Biochemist: A tryptophan sits on a helix of our target, an HNH nuclease domain-containing protein from Halobacteria, facing a 65-residue minibinder.

Target: MYDDQCLLTEFTGSPFVTLSHVVPRAKDLQVAEHPDNVMVLNWLHHQAFDAGLFTFDGDHGLHVHPEFEPETEFFERTLTQRAGEPVQFPNSATVGEAFLDERNGTLDWW

Starting binder: SRLEEEFREFYELFARPSGMSYEEFRRQARRSLPDYSEEEQLRVLVSLGRALERLRRARARRRRQ

The two are predicted to dock like this:
């Protein structure tokens, strides 16, 4: 597995970044294969994203579930403190607005 | 310990259904937080599990309305 920079952590060379699907594979396999439907996240953030704890808007601004209470410095630093700020996606893995719009429509708190 | 018990509950809820073993789940957690002590790693994972459980309960309440 190649080391890629996680979107949300400053860990260099994190050994377990994962490929995260914005629109889940289970929902639409044709959309899931699109290169603009994937992003690289630390495994912890991948689990949180899949469960709907946070997302990105079409301008790549970070949004966290309004009832989320960060109980640790890790989540406070990587999610809560960054809420409302744009996240810098690498040019090679920039997620498309249409995929974010489709995913976000499934969130009951969006 | 209490932390380990909560961590195992999070594993059962979110990782075991995908077929991941507990040892693999623990390894993923350790590698995801390389600059953290084992206790801090458990606290982070437990806090995630609590947040996801709160989200799951909130969704159930909204569906009843």
């Amino acid at each position: 597995m190649y080391d890629d920079q996680c979107l949300l952590t400053e860990f260099t060379g994190s050994p377990f970044v994962t490929l995260s699907h914005v629109v889940p594979r289970a929902k639409d396999l044709q959309v899931a294969e699109h290169p603009d439907n994937v992003m690289v996240l630390n495994w912890l953030h991948h689990q949180a994203f899949d469960a709907g704890l946070f997302t990105f808007d079409g301008d790549h601004g970070l949004h966290v579930h309004p009832e989320f209470e960060p109980e640790t410095e890790f989540f406070e630093r990587t999610l809560t403190q960054r809420a409302g700020e744009p996240v810098q996606f690498p040019n090679s893995a920039t997620v498309g607005e249409a995929f974010l719009d489709e995913r976000n429509g499934t969130l009951d708190w969006w | 310990s209490r932390l380990e018990e909560e961590f195992r509950e999070f594993y059962e809820l979110f990782a075991r259904p995908s077929g991941m073993s507990y040892e693999e789940f623990r390894r993923q957690a350790r590698r995801s937080l390389p600059d953290y002590s084992e206790e801090e790693q458990l606290r982070v994972l437990v806090s995630l599990g609590r947040a996801l459980e709160r989200l799951r309960r909130a969704r159930a309440r909204r569906r009843r309305q």

Structural biologist: That is the target's W43, beside L44, F74 and F75, with acidic E71 and D108 farther along the site. Every structure and outcome here is computed, with no experimental check.

Biochemist: Take binder changes Q28->R, R31->A and V44->I. The old residues touch the target's W43, P15/F16 and T72/F74/F75, respectively.

Structural biologist: Predicted binding is essentially unchanged, so the start remains the working design. R28 and I44 keep those partners, while the short A31 reaches only F16.

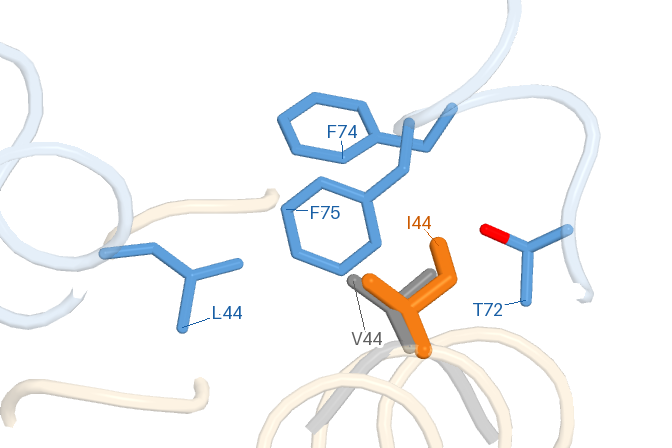
V44->I beside target L44, T72, F74 and F75, with the old side chain gray, the new orange and the target blue. Throughout, dashed lines are the polar contacts of just the one model drawn; a bond that most other predictions lack is treated as absent in the text.

Biochemist: What about Y36->M with L55->F? Loop residue Y36 hydrogen-bonds to target E73 and R77; L55 meets target L53 and H65.

Structural biologist: The pair is computed to be unfavorable, with no reliable placement. Methionine lacks tyrosine's hydroxyl, and phenylalanine may crowd its neighbors.

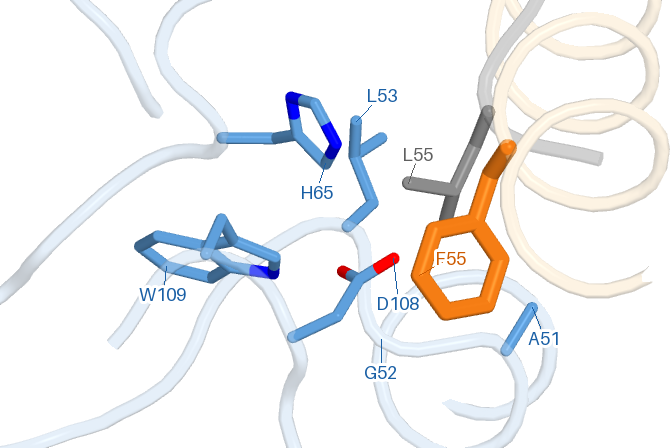
L55->F near target L53 and H65.

Biochemist: And S18->Q with D35->F? S18, in helix 1, has no lasting contact; D35 grazes target F11.

Structural biologist: A large predicted gain makes this the working design. Neither new residue holds the target, but binder F14 now meets target W43 and Q47. The effect may be indirect, and neither change can be credited alone.

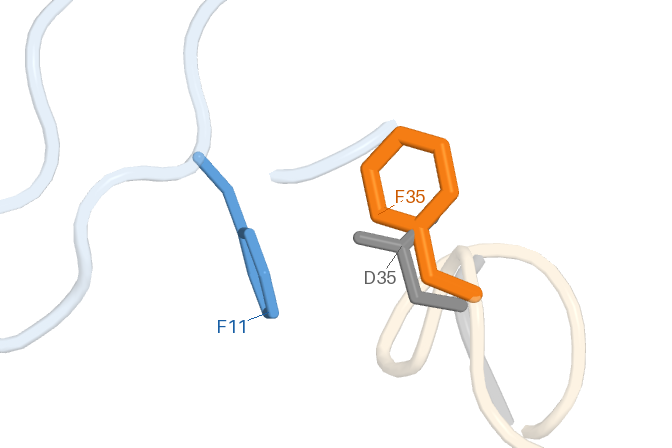
D35->F near target F11.

Biochemist: Suppose that F14 changes, F14->I, along with E40->N, where the glutamate brushes target T72 and E73.

Structural biologist: This variant is predicted to bind worse. Neither replacement makes steady contact; isoleucine may lack the ring's reach.

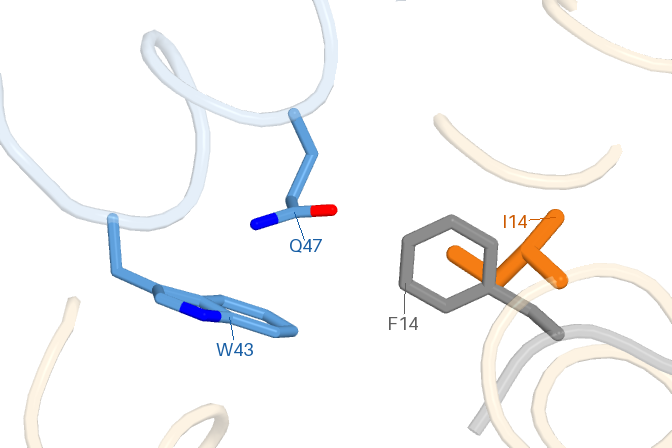
F14->I near target W43 and Q47.

Biochemist: How do Q28->H, Y36->R and R50->W fare? Q28 lies against target W43, Y36 bonds to E73 and R77, and R50 pairs with E71.

Structural biologist: They are predicted to impair binding severely, leaving the binder's position uncertain. Plausible costs are the missing salt bridge and a positive charge beside target R77.

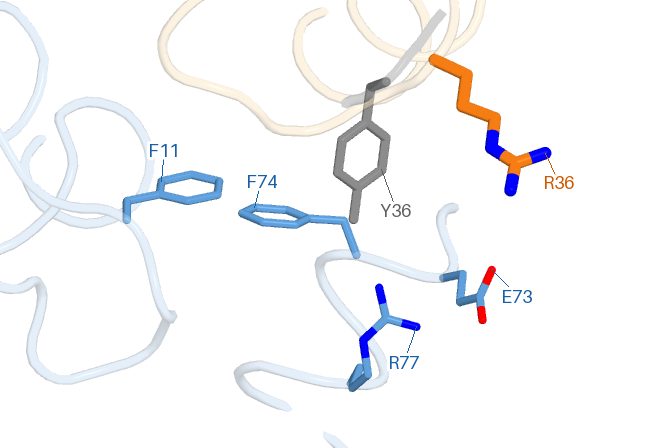
Y36->R near target F11, E73, F74 and R77.

Biochemist: Just Q28->R and V44->I, then, against target W43 and the T72/F74/F75 patch?

Structural biologist: That is a predicted loss. Both keep their partners, but binder F14 leaves W43 and S32 leaves target L44, perhaps through a small shift in seating.

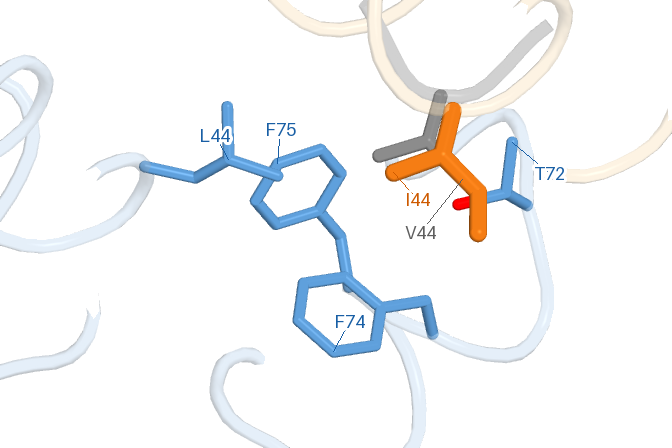
V44->I against target L44, T72, F74 and F75.

Biochemist: Consider P34->K and L48->I. The proline rests on target F11 and F16, the leucine on target A48 and F75.

Structural biologist: The variant is predicted to bind far worse and has no dependable pose. Lysine may loosen the loop, and isoleucine's branch near the backbone may fit helix 3 poorly.

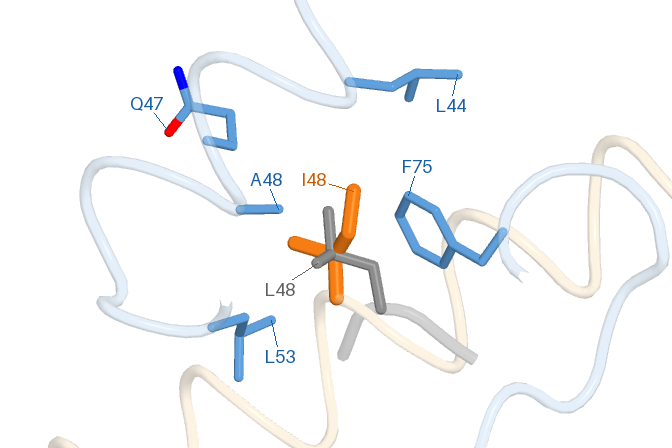
L48->I near target A48 and F75.

Biochemist: What of Q28->R, at target W43, with F35->D, where phenylalanine has no steady partner?

Structural biologist: Together they are computed to be unfavorable. R28 stays on W43, but binder F14 loses it, and D35 approaches target E10, where like charges may repel.

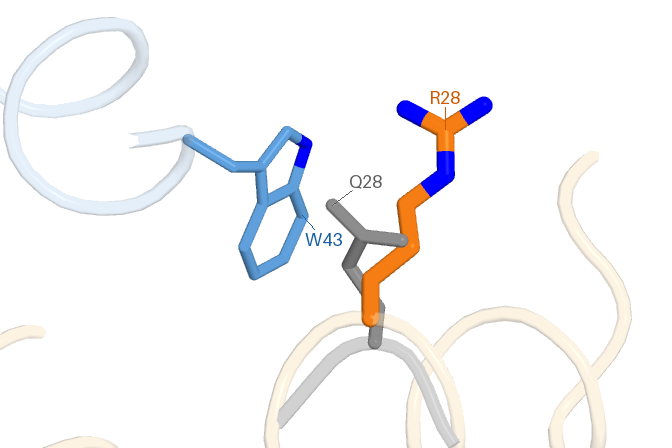
Q28->R beside target W43.

Biochemist: And Q28->A with L33->Y? Q28 touches target W43, and L33 nestles against target L44 and F74.

Structural biologist: The predicted loss is large, with no convincing complex. Alanine offers the tryptophan little surface, and tyrosine may overfill leucine's space.

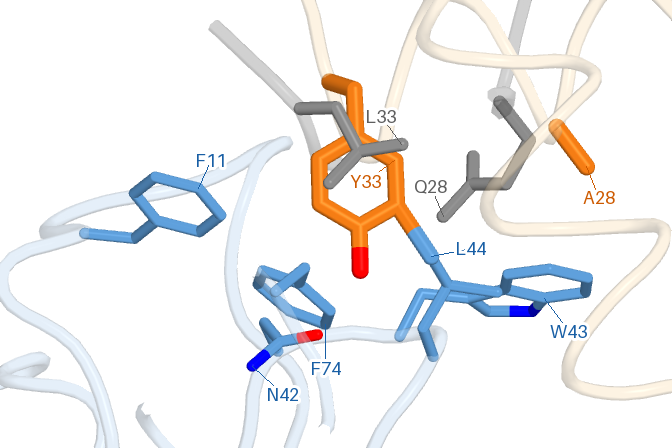
L33->Y and Q28->A near target F11, W43, L44 and F74.

Biochemist: Take R27->E, S32->D and A58->R. Only S32 has steady contacts: a backbone hydrogen bond with target N42 and packing against L44.

Structural biologist: These are predicted to impair binding. D32 touches target N42, W43 and L44, with its hydrogen bond now to L44's backbone; R58 pairs with target E67, and E27 stays free. Burying aspartate may cost more than the salt bridge returns.

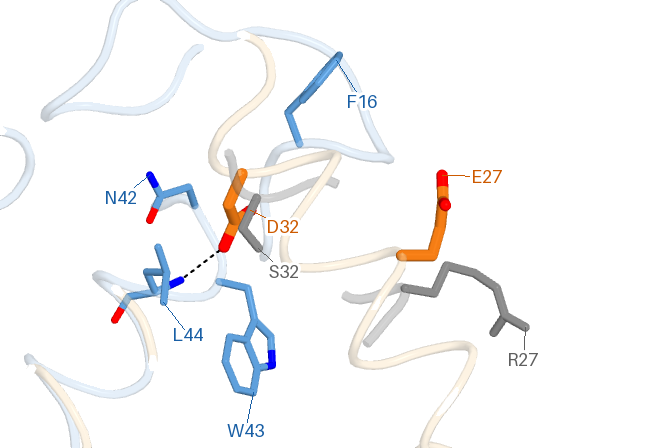
S32->D and R27->E near target F16, N42, W43 and L44.

Biochemist: How about R2->E, V44->I and S47->A? R2 has no partner, V44 sits on target T72, F74 and F75, and S47 touches E71.

Structural biologist: This one is predicted to bind worse. I44 keeps its partners and A47 adds target F75, but binder F14 slips off W43, and L52 and L55 off target L53. The cause is unclear.

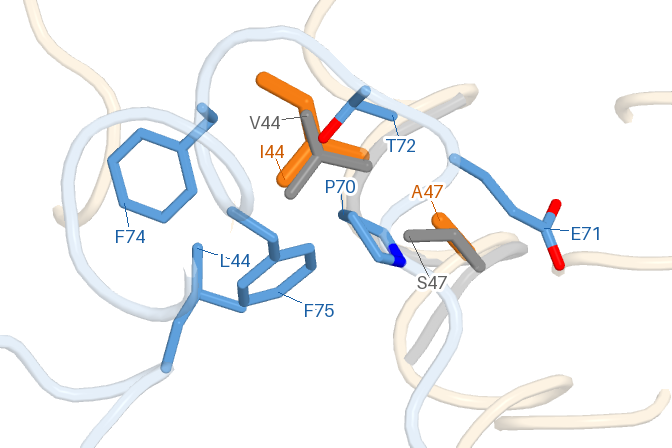
V44->I and S47->A near target E71, T72, F74 and F75.

Biochemist: What happens with R50->P, L55->V and R62->F? The arginines pair with target E71 and D108; L55 touches target A51, L53 and H65.

Structural biologist: They are computed to be strongly unfavorable, and no trustworthy pose emerges. Both positive charges go, and proline probably distorts helix 3.

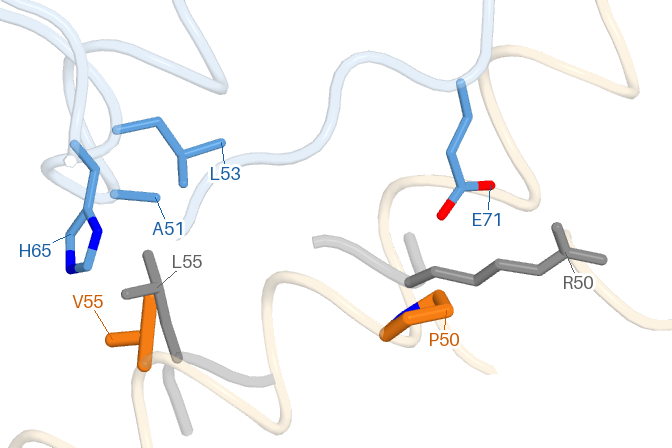
L55->V and R50->P laid onto the earlier design's pose, near target A51, L53, H65 and E71.

Biochemist: And P34->I, L52->Y and R54->Q? The originals meet target F11/F16, L53 and E71, respectively.

Structural biologist: A large predicted loss, with the placement unresolved. Glutamine cannot replace R54's salt bridge, though the altered loop or bulky tyrosine could also matter.

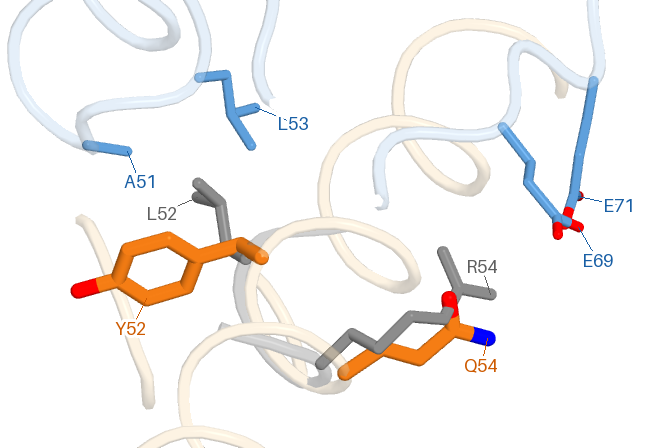
R54->Q and L52->Y near target A51, L53, E69 and E71.

Biochemist: Suppose we combine Q28->R, F35->D and S47->A. Q28 touches target W43, F35 nothing steadily, and S47 target E71.

Structural biologist: This is predicted to improve binding and becomes the working design. A47 adds target F75, R28 spans W43 and F16, D35 hydrogen-bonds to T12, and R31 forms a backbone-to-backbone hydrogen bond with F16. Without S47->A, the other changes were a predicted loss, so alanine makes the difference here, perhaps by seating the helix against F75. It was not enough alongside R2->E and V44->I.

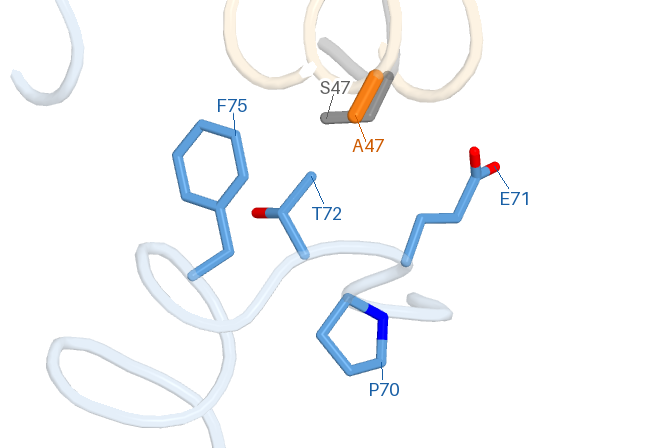
S47->A beside target P70, E71, T72 and F75.

Biochemist: What about S32->V and R62->E? S32 bonds with target N42, and R62 pairs with D108.

Structural biologist: The variant is predicted to bind much worse. V32 touches target W43 and L44 without the hydrogen bond, E62 faces D108's like charge, and binder R28 and R31 lose their packing and backbone bond, respectively, with F16. Either change could be responsible.

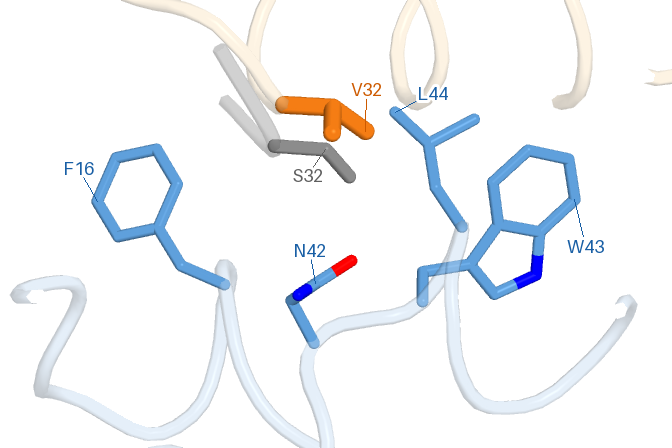
S32->V near target F16, N42, W43 and L44.

Biochemist: And R28->Q with R54->I? R28 covers target F16 and W43, while R54 pairs with E71.

Structural biologist: That is computed to be highly unfavorable. Q28 keeps only W43, I54 finds no partner, and R31's backbone bond disappears. Losing the salt bridge, arginine's reach to F16, or both could explain it.

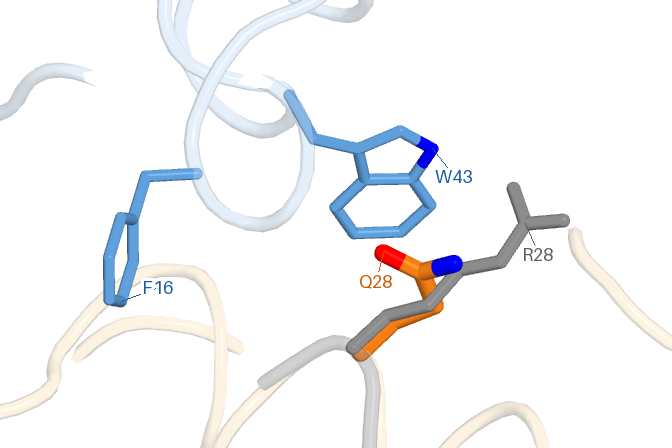
R28->Q beside target F16 and W43.

Biochemist: Which design comes out best overall?

Structural biologist: The one carrying S18->Q, Q28->R and S47->A, with D35 restored. It is predicted to bind far better than the start, with a confidently modelled interface.

Final binder: SRLEEEFREFYELFARPQGMSYEEFRRRARRSLPDYSEEEQLRVLVALGRALERLRRARARRRRQ

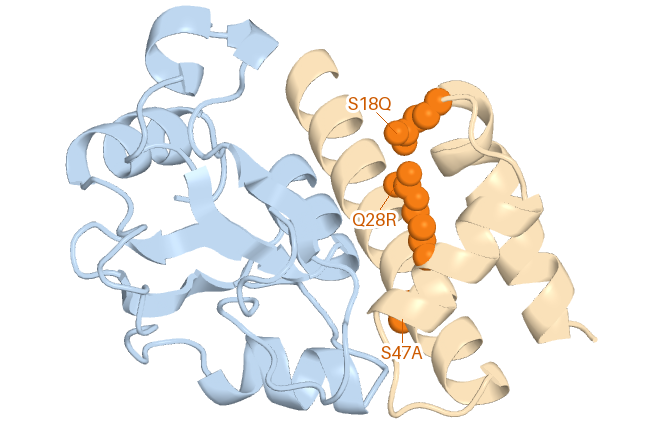
The final complex, with the target pale blue, the binder pale orange and side chains differing from the start as orange spheres.

Biochemist: So what does this target want?

Structural biologist: The predictions favor a snug hydrophobic center: binder F25 and L45 on target W43, and L33, V44 and L48 on the surface formed by target L44, F74 and F75. With small A47 beside F75, they favor long R28 across W43 and F16. Binder F14 covers target Q47, and L55 meets L53 and H65.

Around that center they favor serine at binder position 32 for target N42, proline at 34 against F11, tyrosine at 36 for E73 and R77, and arginines at 50, 54 and 62 facing E71 and D108. They argue against removing or reversing those charges, adding bulk at 33 or 52, or putting proline in helix 3. Since changes came in groups, these preferences for individual positions remain inferences.